The target is ribosome maturation factor RimM from Balneolales.

Target sequence: MIKKTPPGLSELGKVVKAQGTRGGLLIEVFNPASVNELPELVYIRYPDKQWVPYRLSDVREHKSRSRNLFFVILEGISSRTEAESLRDLTLMTDQPVSAIEDEESSVAGYNVLRSDGSHIGVVSDILETPAYDILVIQAGEKQVLIPWVDQYVTDCDHTEEQVMTKNTLDLESLA

Starting minibinder sequence: MSISKKYKIGNMTIPVLKIPDYTLYIVKIKDKDYQVFIVITLDPDGELEAYLYDDDDKLSKKEKKKFADIAEEVVKEVINQ

Backbone model:
């Protein structure tokens, strides 16, 4: 069978099975950019139909040793029978397929300065969480984690490759 | 701005930095030749969850599980205070 991806859509993953009685689904996510943050809208192609959009709600990660599995609810799918009909169907997204490349072009390597202009260190990595991005700063032999929030980060200058911070002393002293 | 509190997990005393204007906690744990940062904050369901950072992925699967178990206990202590 020849499968053509519609313009502007990328493969997200697949439906593994129905889960529960309210139309819940166990899905597997293949796209590494989507593992940390699922798109708000997914598309499912039925075998003899066009792509049908669904809004995701109630997302929970399901632990697995080898697969990126999530429990999700699709708005409009409210029964186990409806959910089971989606088994093995492909999920698509209109999000870019390669957020890894975007992450590599971020603030890595930027100098990190305190409010008085003194140097803390250099951004070596970003720890992404669902609620906040956390700057990982290499400061000599130590690492400092600075949440990217207004309490701590006052400016990010991409021209000078600098991140300006404030209120960081307790973060720097964490033992 | 931030508040440091120590939690006893088994035979360890673990300092936790609480950032009260945000639902956000930062924890550093040292074991042998390794150190691990743990960030505790809200997951999409609104429950506290732990996110481990180990530089350059130096930890084995056993070590990751050990630190994940410690992180789970820290989350429980943070919730119960």
């Amino acid at each position: 069978m020849i499968k053509k991806t519609p313009p502007g859509l990328s493969e997200l993953g697949k439906v593994v099975k129905a889960q529960g009685t309210r139309g819940g689904l166990l899905i597997e996510v293949f796209n590494p950019a989507s593992v940390n943050e699922l798109p708000e809208l997914v598309y499912i192609r039925y075998p003899d139909k066009q792509w049908v959009p669904y809004r995701l709600s109630d997302v929970r990660e399901h632990k697995s040793r080898s697969r990126n599995l999530f429990f999700v609810i699709l708005e409009g799918i409210s029964s186990r029978t409806e959910a089971e009909s989606l088994r093995d169907l492909t999920l698509m997204t209109d999000q870019p397929v390669s957020a890894i490349e975007d992450e590599e072009s971020s603030v890595a390597g930027y100098n990190v300065l305190r409010s008085d202009g003194s140097h803390i260190g250099v951004v070596s990595d970003i720890l992404e969480t669902p609620a906040y991005d956390i700057l990982v700063i290499q400061a000599g032999e130590k690492q400092v984690l600075i949440p990217w929030v207004d309490q701590y980060v006052t400016d990010c200058d991409h021209t000078e490759e600098q991140v300006m911070t404030k209120n960081t002393l307790d973060l720097e002293s964490l033992a | 701005m931030s508040i440091s509190k120590k939690y006893k997990i088994g035979n360890m005393t673990i300092p936790v930095l609480k950032i009260p204007d945000y639902t956000l906690y930062i924890v550093k744990i040292k074991d042998k030749d390794y150190q691990v940062f743990i960030v505790i904050t809200l997951d999409p369901d609104g429950e506290l969850e732990a996110y481990l950072y180990d530089d350059d992925d130096k930890l084995s699967k056993k070590e990751k599980k050990k630190f994940a178990d410690i992180a789970e206990e820290v989350v429980k202590e943070v919730i119960n205070q």

Every verdict on binding here is computed from predicted structures; neither the structures nor the outcomes are measured.

## Round 1

Are L17P and D55S together expected to enhance or reduce affinity? They are expected to reduce it sharply. In the starting design, our first baseline, the binder's L17 rests against target D170 and L171, and its loop residue D55 hydrogen-bonds to target Q143. The variant has no reliable docking position. Proline may distort strand 2, where L17 sits, but either mutation could contribute.

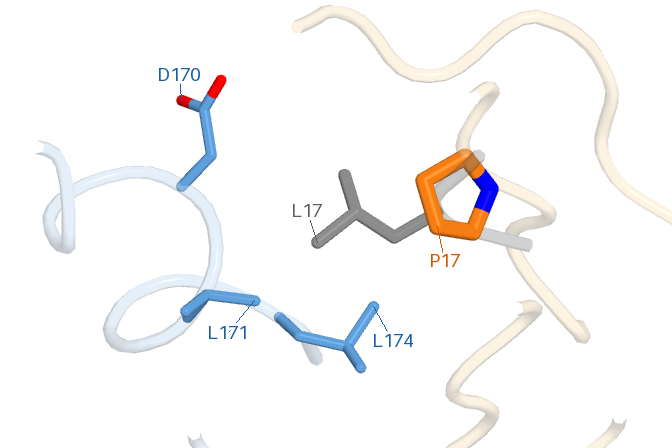
L17P is overlaid on the baseline pose near target D170, L171 and L174, with the old side chain gray, the new one orange and target residues blue. The close-ups each come from a single predicted structure, whose polar contacts are dashed; a bond that most other predictions lack is treated as absent in the text.

## Round 2

Which way does predicted binding move with S2D and Y51L? Downward. The binder's loop residue S2 hydrogen-bonds to target D170, whereas aspartate only grazes it, perhaps because like charges repel. On strand 5, Y51 covers target T129 and P130, but the smaller leucine reaches only T129.

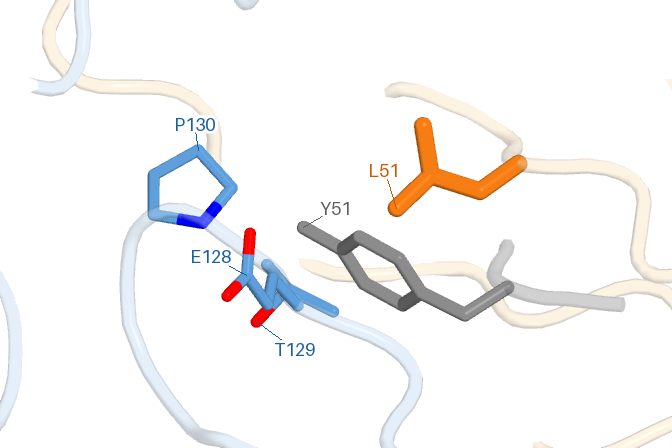
Y51L is shown beside target E128, T129 and P130.

## Round 3

Would you expect I19M and D43I to loosen the binder's hold? Yes, the modelled hold loosens greatly. The binder's loop residue I19 leans on target Y152, while D43 on strand 4 just brushes target P130. The variant cannot be placed with confidence, so contacts cannot tell us which mutation is responsible.

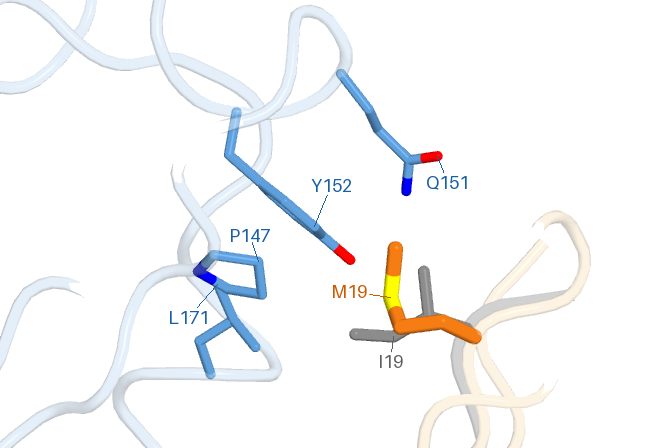
I19M is overlaid on the baseline pose near target P147, Q151 and Y152.

## Round 4

How do I26L and F37V alter the interaction? They are predicted to diminish it. On binder strand 3, I26 touches target L145, P147 and L174, and leucine gives up L174. On strand 4, F37 meets target Q143 and L145, and valine gives up Q143. Both replacements are hydrophobic, so shape and reach probably matter too.

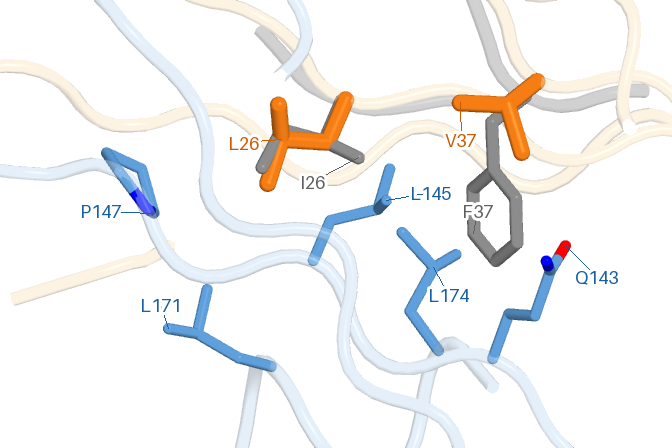
I26L and F37V appear with target Q143, L145, P147 and L174.

## Round 5

Is the variant with L24M and I26V a stronger binder than the baseline? No, it is predicted to be far weaker. On binder strand 3, L24 lies against target Y132 and P147, and I26 also meets P147. No dependable pose remains, perhaps because a more flexible side chain beside a shorter one fits this patch poorly.

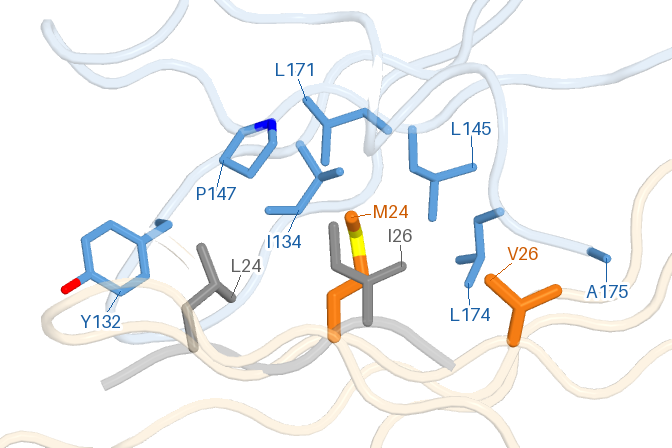
L24M and I26V are overlaid on the baseline pose near target Y132, L145, P147 and L174.

## Round 6

Should D45P and Y53I raise or lower affinity? They are expected to lower it greatly, and the docking becomes uncertain. Of these binder loop residues, D45 has no consistent partner in this baseline, while Y53 hydrogen-bonds to target D125 and lies across L127 and V136. Losing tyrosine's hydroxyl and ring is a plausible cause, though proline could also reshape its own loop.

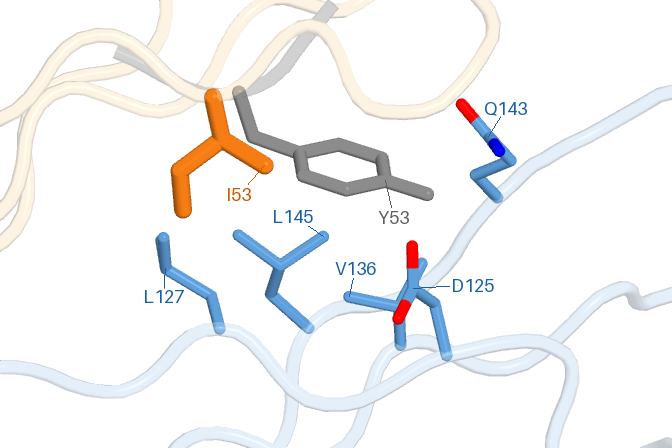
Y53I is overlaid on the baseline pose near target D125, L127 and V136.

## Round 7

Where does computed binding go with Y22N and L42Y? Steeply downward. The binder's loop residue Y22 contacts target Y132, V149 and Q151, hydrogen-bonding to the Q151 backbone, while L42 on strand 4 only skims target P130 and A131. No convincing pose emerges. Asparagine may offer too little nonpolar surface, or the new tyrosine may crowd its surroundings.

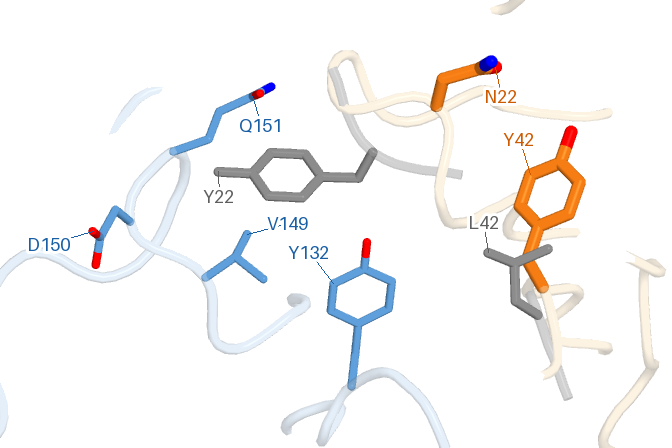
Y22N and L42Y are overlaid on the baseline pose near target Y132, V149 and Q151.

## Round 8

Would you expect S2N and V39P to loosen the grip? Yes, the predicted grip is much looser, with no trustworthy pose. In the baseline, S2 bonds to target D170 and V39 nestles against target L127 and I134. Proline lacks the backbone NH used in sheet pairing, so damage to binder strand 4 is a likely, though unisolated, cause.

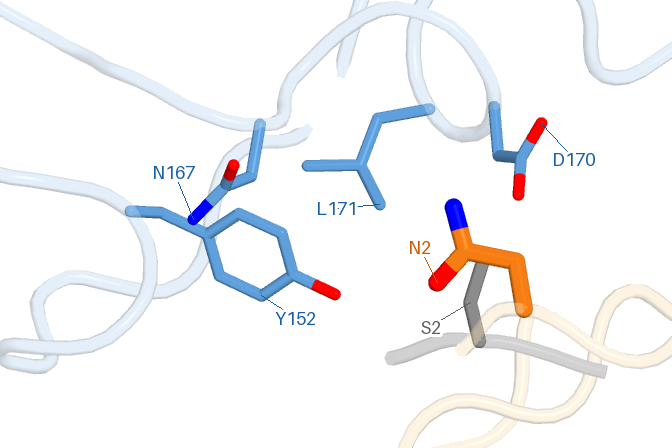
S2N is overlaid on the baseline pose near target N167, D170 and L171.

## Round 9

What does L24E do to the interaction? It diminishes the modelled interaction. Glutamate keeps leucine's contact with target Y132 but loses P147, and the binder shifts. Its I19 now reaches P147, while its T41 leaves Y132. This lone mutation suggests that a charge is poorly suited to the surface between the target's tyrosine and proline rings.

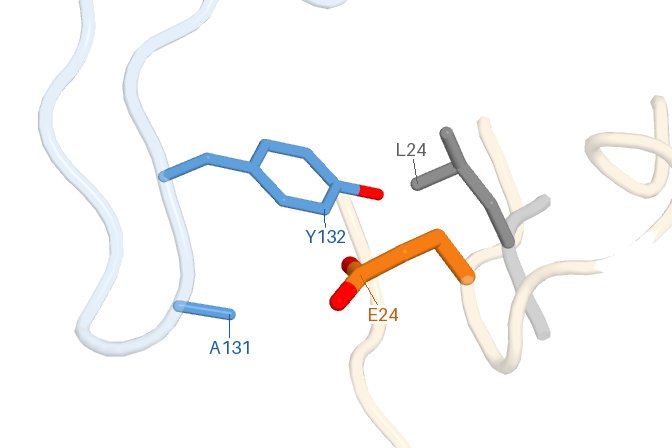
L24E is shown near target A131 and Y132, with the old binder overlaid on the new pose.

## Round 10

Do I19Q and T41G make a stronger binder than the baseline? No, a far weaker one is predicted, and its placement is unreliable. Glutamine puts a polar group where binder I19 meets target Y152. Glycine removes the strand 4 side chain that touches target T129, A131 and Y132. Either could undermine the packing.

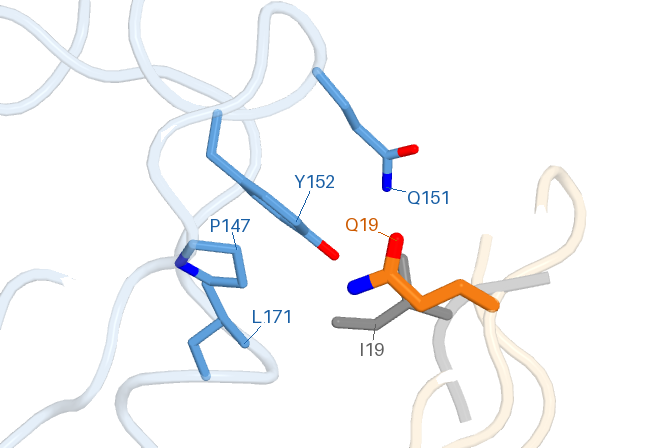
I19Q is overlaid on the baseline pose near target P147, Q151 and Y152.

## Round 11

Are S2P and Y51M expected to enhance or reduce affinity? The expectation is a reduction. Proline touches target D170 but lacks serine's hydrogen bond, and methionine contacts target E128 and T129 instead of T129 and P130. As in round 2, the D170 bond and the P130 contact vanish together, along with binder M1's backbone bond to target Q151, so we cannot separate their costs.

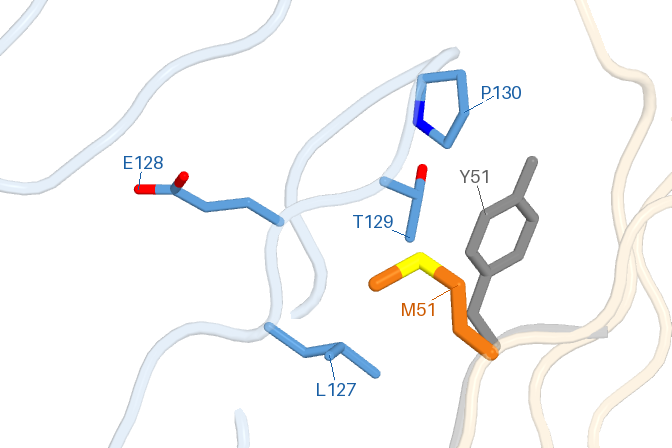
Y51M is shown near target E128, T129 and P130, with the old binder overlaid on the new pose.

## Round 12

In which direction do S2R and L24F move predicted binding? Far downward. The baseline's S2 bonds to target D170, and its L24 fits against target Y132 and P147. Both replacements are bulkier and may not fit, but without a credible pose that remains a guess.

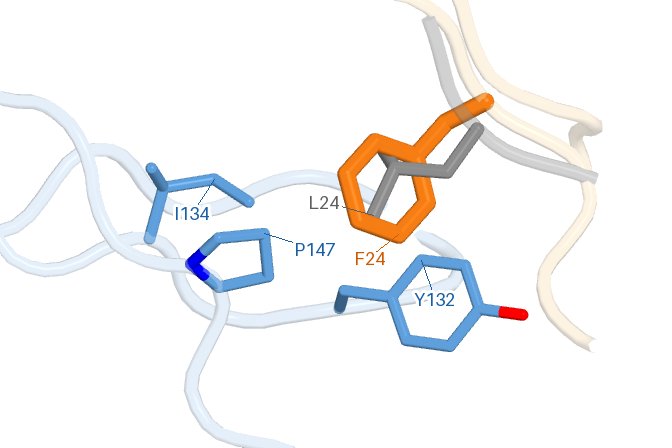
L24F is overlaid on the baseline pose near target Y132, I134 and P147.

## Round 13

Would you expect Q35L to loosen the hold? Yes, the computed hold loosens drastically, leaving no well-defined pose. Yet Q35, on binder strand 4, has no persistent contact with the target. The contacts do not explain this result.

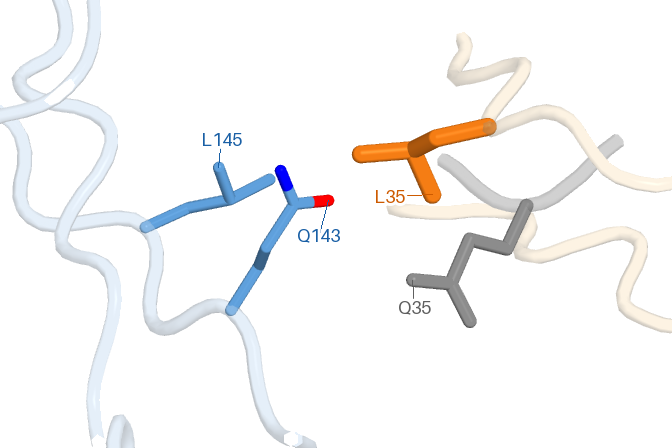
Q35L appears with target Q143 and L145.

## Round 14

How does P44E alter the interaction? It is predicted to enhance it, and this variant becomes the baseline. At this binder loop position, proline and glutamate both rest on target P130. Elsewhere, binder Y22 gains a backbone hydrogen bond to target Y132. Releasing proline's constraint may let the binder settle better, though the added charge could also matter.

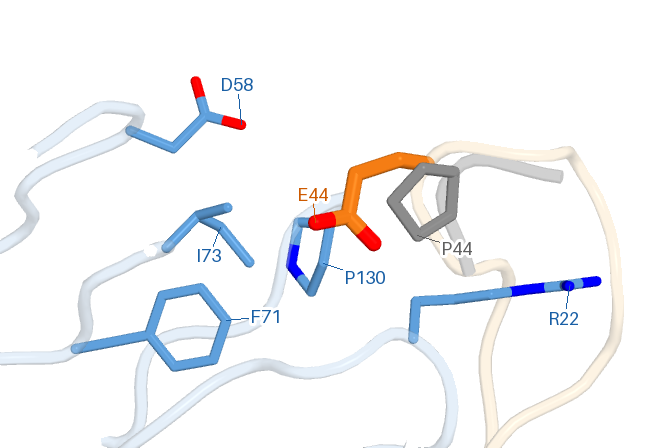
P44E is shown with target R22, F71, I73 and P130, with the old binder overlaid on the new pose.

## Round 15

Is the variant with P15R and Y22I a stronger binder than the baseline? Yes, it is predicted to be stronger, and both mutations carry forward. On binder strand 2, arginine keeps proline's contact with target L174 and adds hydrogen bonds to the backbone of S173 and L174. Carbonyls at a helix end generally suit a positive side chain.

Isoleucine at binder position 22 keeps target Y132 and trades V149 and Q151 for P147. The pose shifts, and binder T41 gains a hydrogen bond to Y132. Neither mutation can take the credit alone.

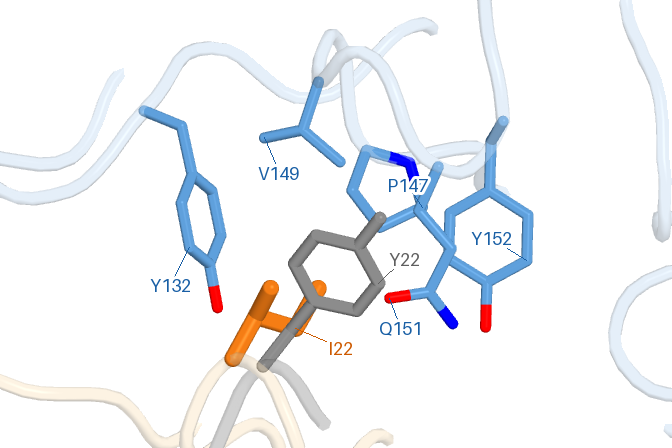
Y22I is shown near target Y132, P147, V149 and Q151, with the old binder overlaid on the new pose.

## Round 16

Should T23N and D55P raise or lower affinity? They are expected to raise it, and both join the baseline. Binder position 23, on strand 3, only grazes target Y132 before and after. Loop position 55 swaps a faint touch on target Q143 for one on D125.

The effect may be indirect. Binder P20 gains a backbone hydrogen bond to target Q151, and binder I19 and I26 take over target P147 from I22 and L24, although I22 loses its backbone bond to Y132.

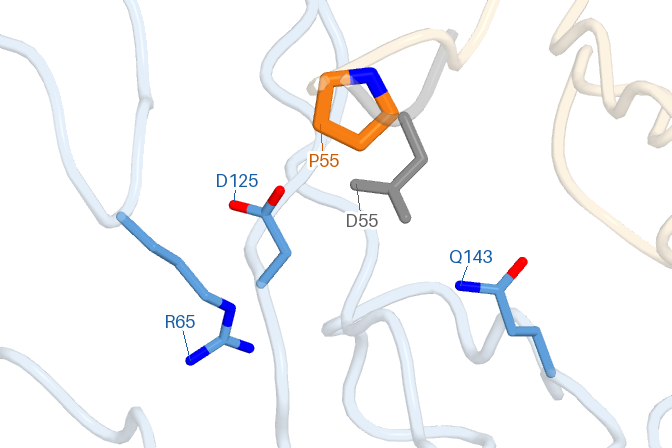
D55P appears with target R65, D125 and Q143.

## Round 17

Which way does predicted binding move with K8Q and D56E? It stays about flat, so the baseline stands. Binder position 8 on strand 1 and loop position 56 make no lasting target contact before or after, which probably explains the indifference.

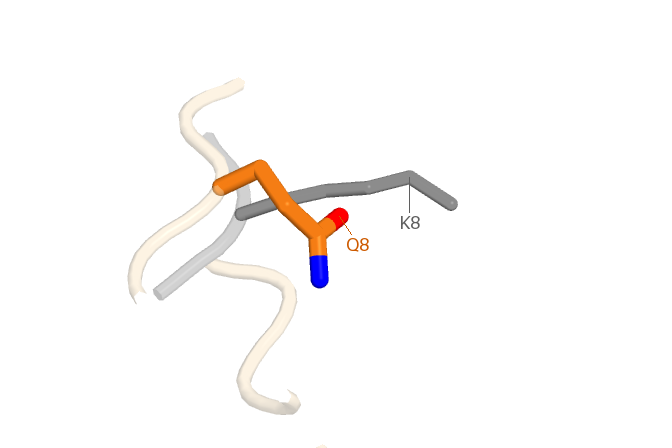
K8Q is shown with no target residue close enough to draw.

## Round 18

Would you expect L24Q and D45N to loosen the hold? Yes, the modelled hold loosens greatly. Glutamine exchanges leucine's packing against target Y132 for a hydrogen bond to T129. In this baseline, binder D45 bonds to the backbone of target G20 and forms a salt bridge with R80, and neutral asparagine keeps neither. Binder D43 also loses its salt bridge to target K17. Lost packing and lost charge may both contribute.

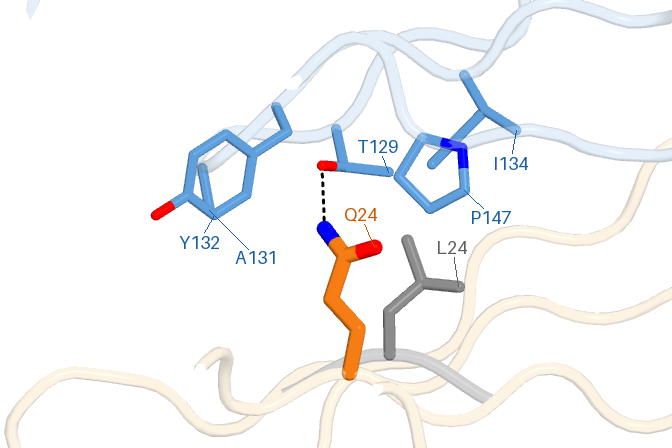
L24Q appears with target T129, Y132 and P147.

## What the target wants

The best design comes from round 16. It carries P15R, Y22I, T23N, P44E and D55P, and is predicted to bind far better than the start, with a confidently modelled interface.

Final sequence: MSISKKYKIGNMTIRVLKIPDINLYIVKIKDKDYQVFIVITLDEDGELEAYLYDPDDKLSKKEKKKFADIAEEVVKEVINQ

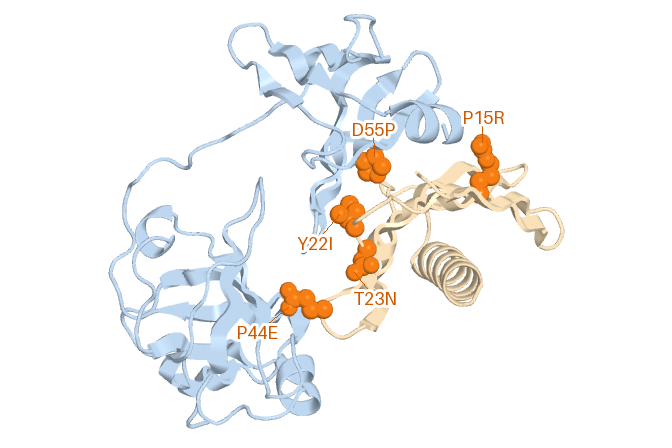
The final complex shows the target in pale blue and the binder in pale orange, with side chains that differ from the start as orange spheres.

The predictions favor a closely fitted hydrophobic face. Binder L17, I26 and F37 cover the target patch formed by L145, P147, L171 and L174. Binder I19 meets target P147 and Y152, binder V39 meets target L127 and I134, and binder I22 and L24 meet target Y132. Leucine is favored at position 24, though only glutamate is tested there alone, while position 22 need not be aromatic.

Around that face, they favor tyrosines at binder positions 51 and 53, against target P130 and D125 respectively, and serine at 2 for target D170. The binder's positive R15 and K28 bond to the target backbone from S173 to A175. Its acidic D43, D45 and E49 pair with the target's basic K17, R80 and R87, and its E44 hydrogen-bonds to target Q19.

The predictions disfavor new prolines in the contacting strands, smaller or polar replacements in the hydrophobic face, extra bulk at 24, loss of charge at 45 and, for unclear reasons, leucine at 35. Most of these preferences rest on paired mutations or on contacts alone, so they are firmer for the overall pattern than for any single residue.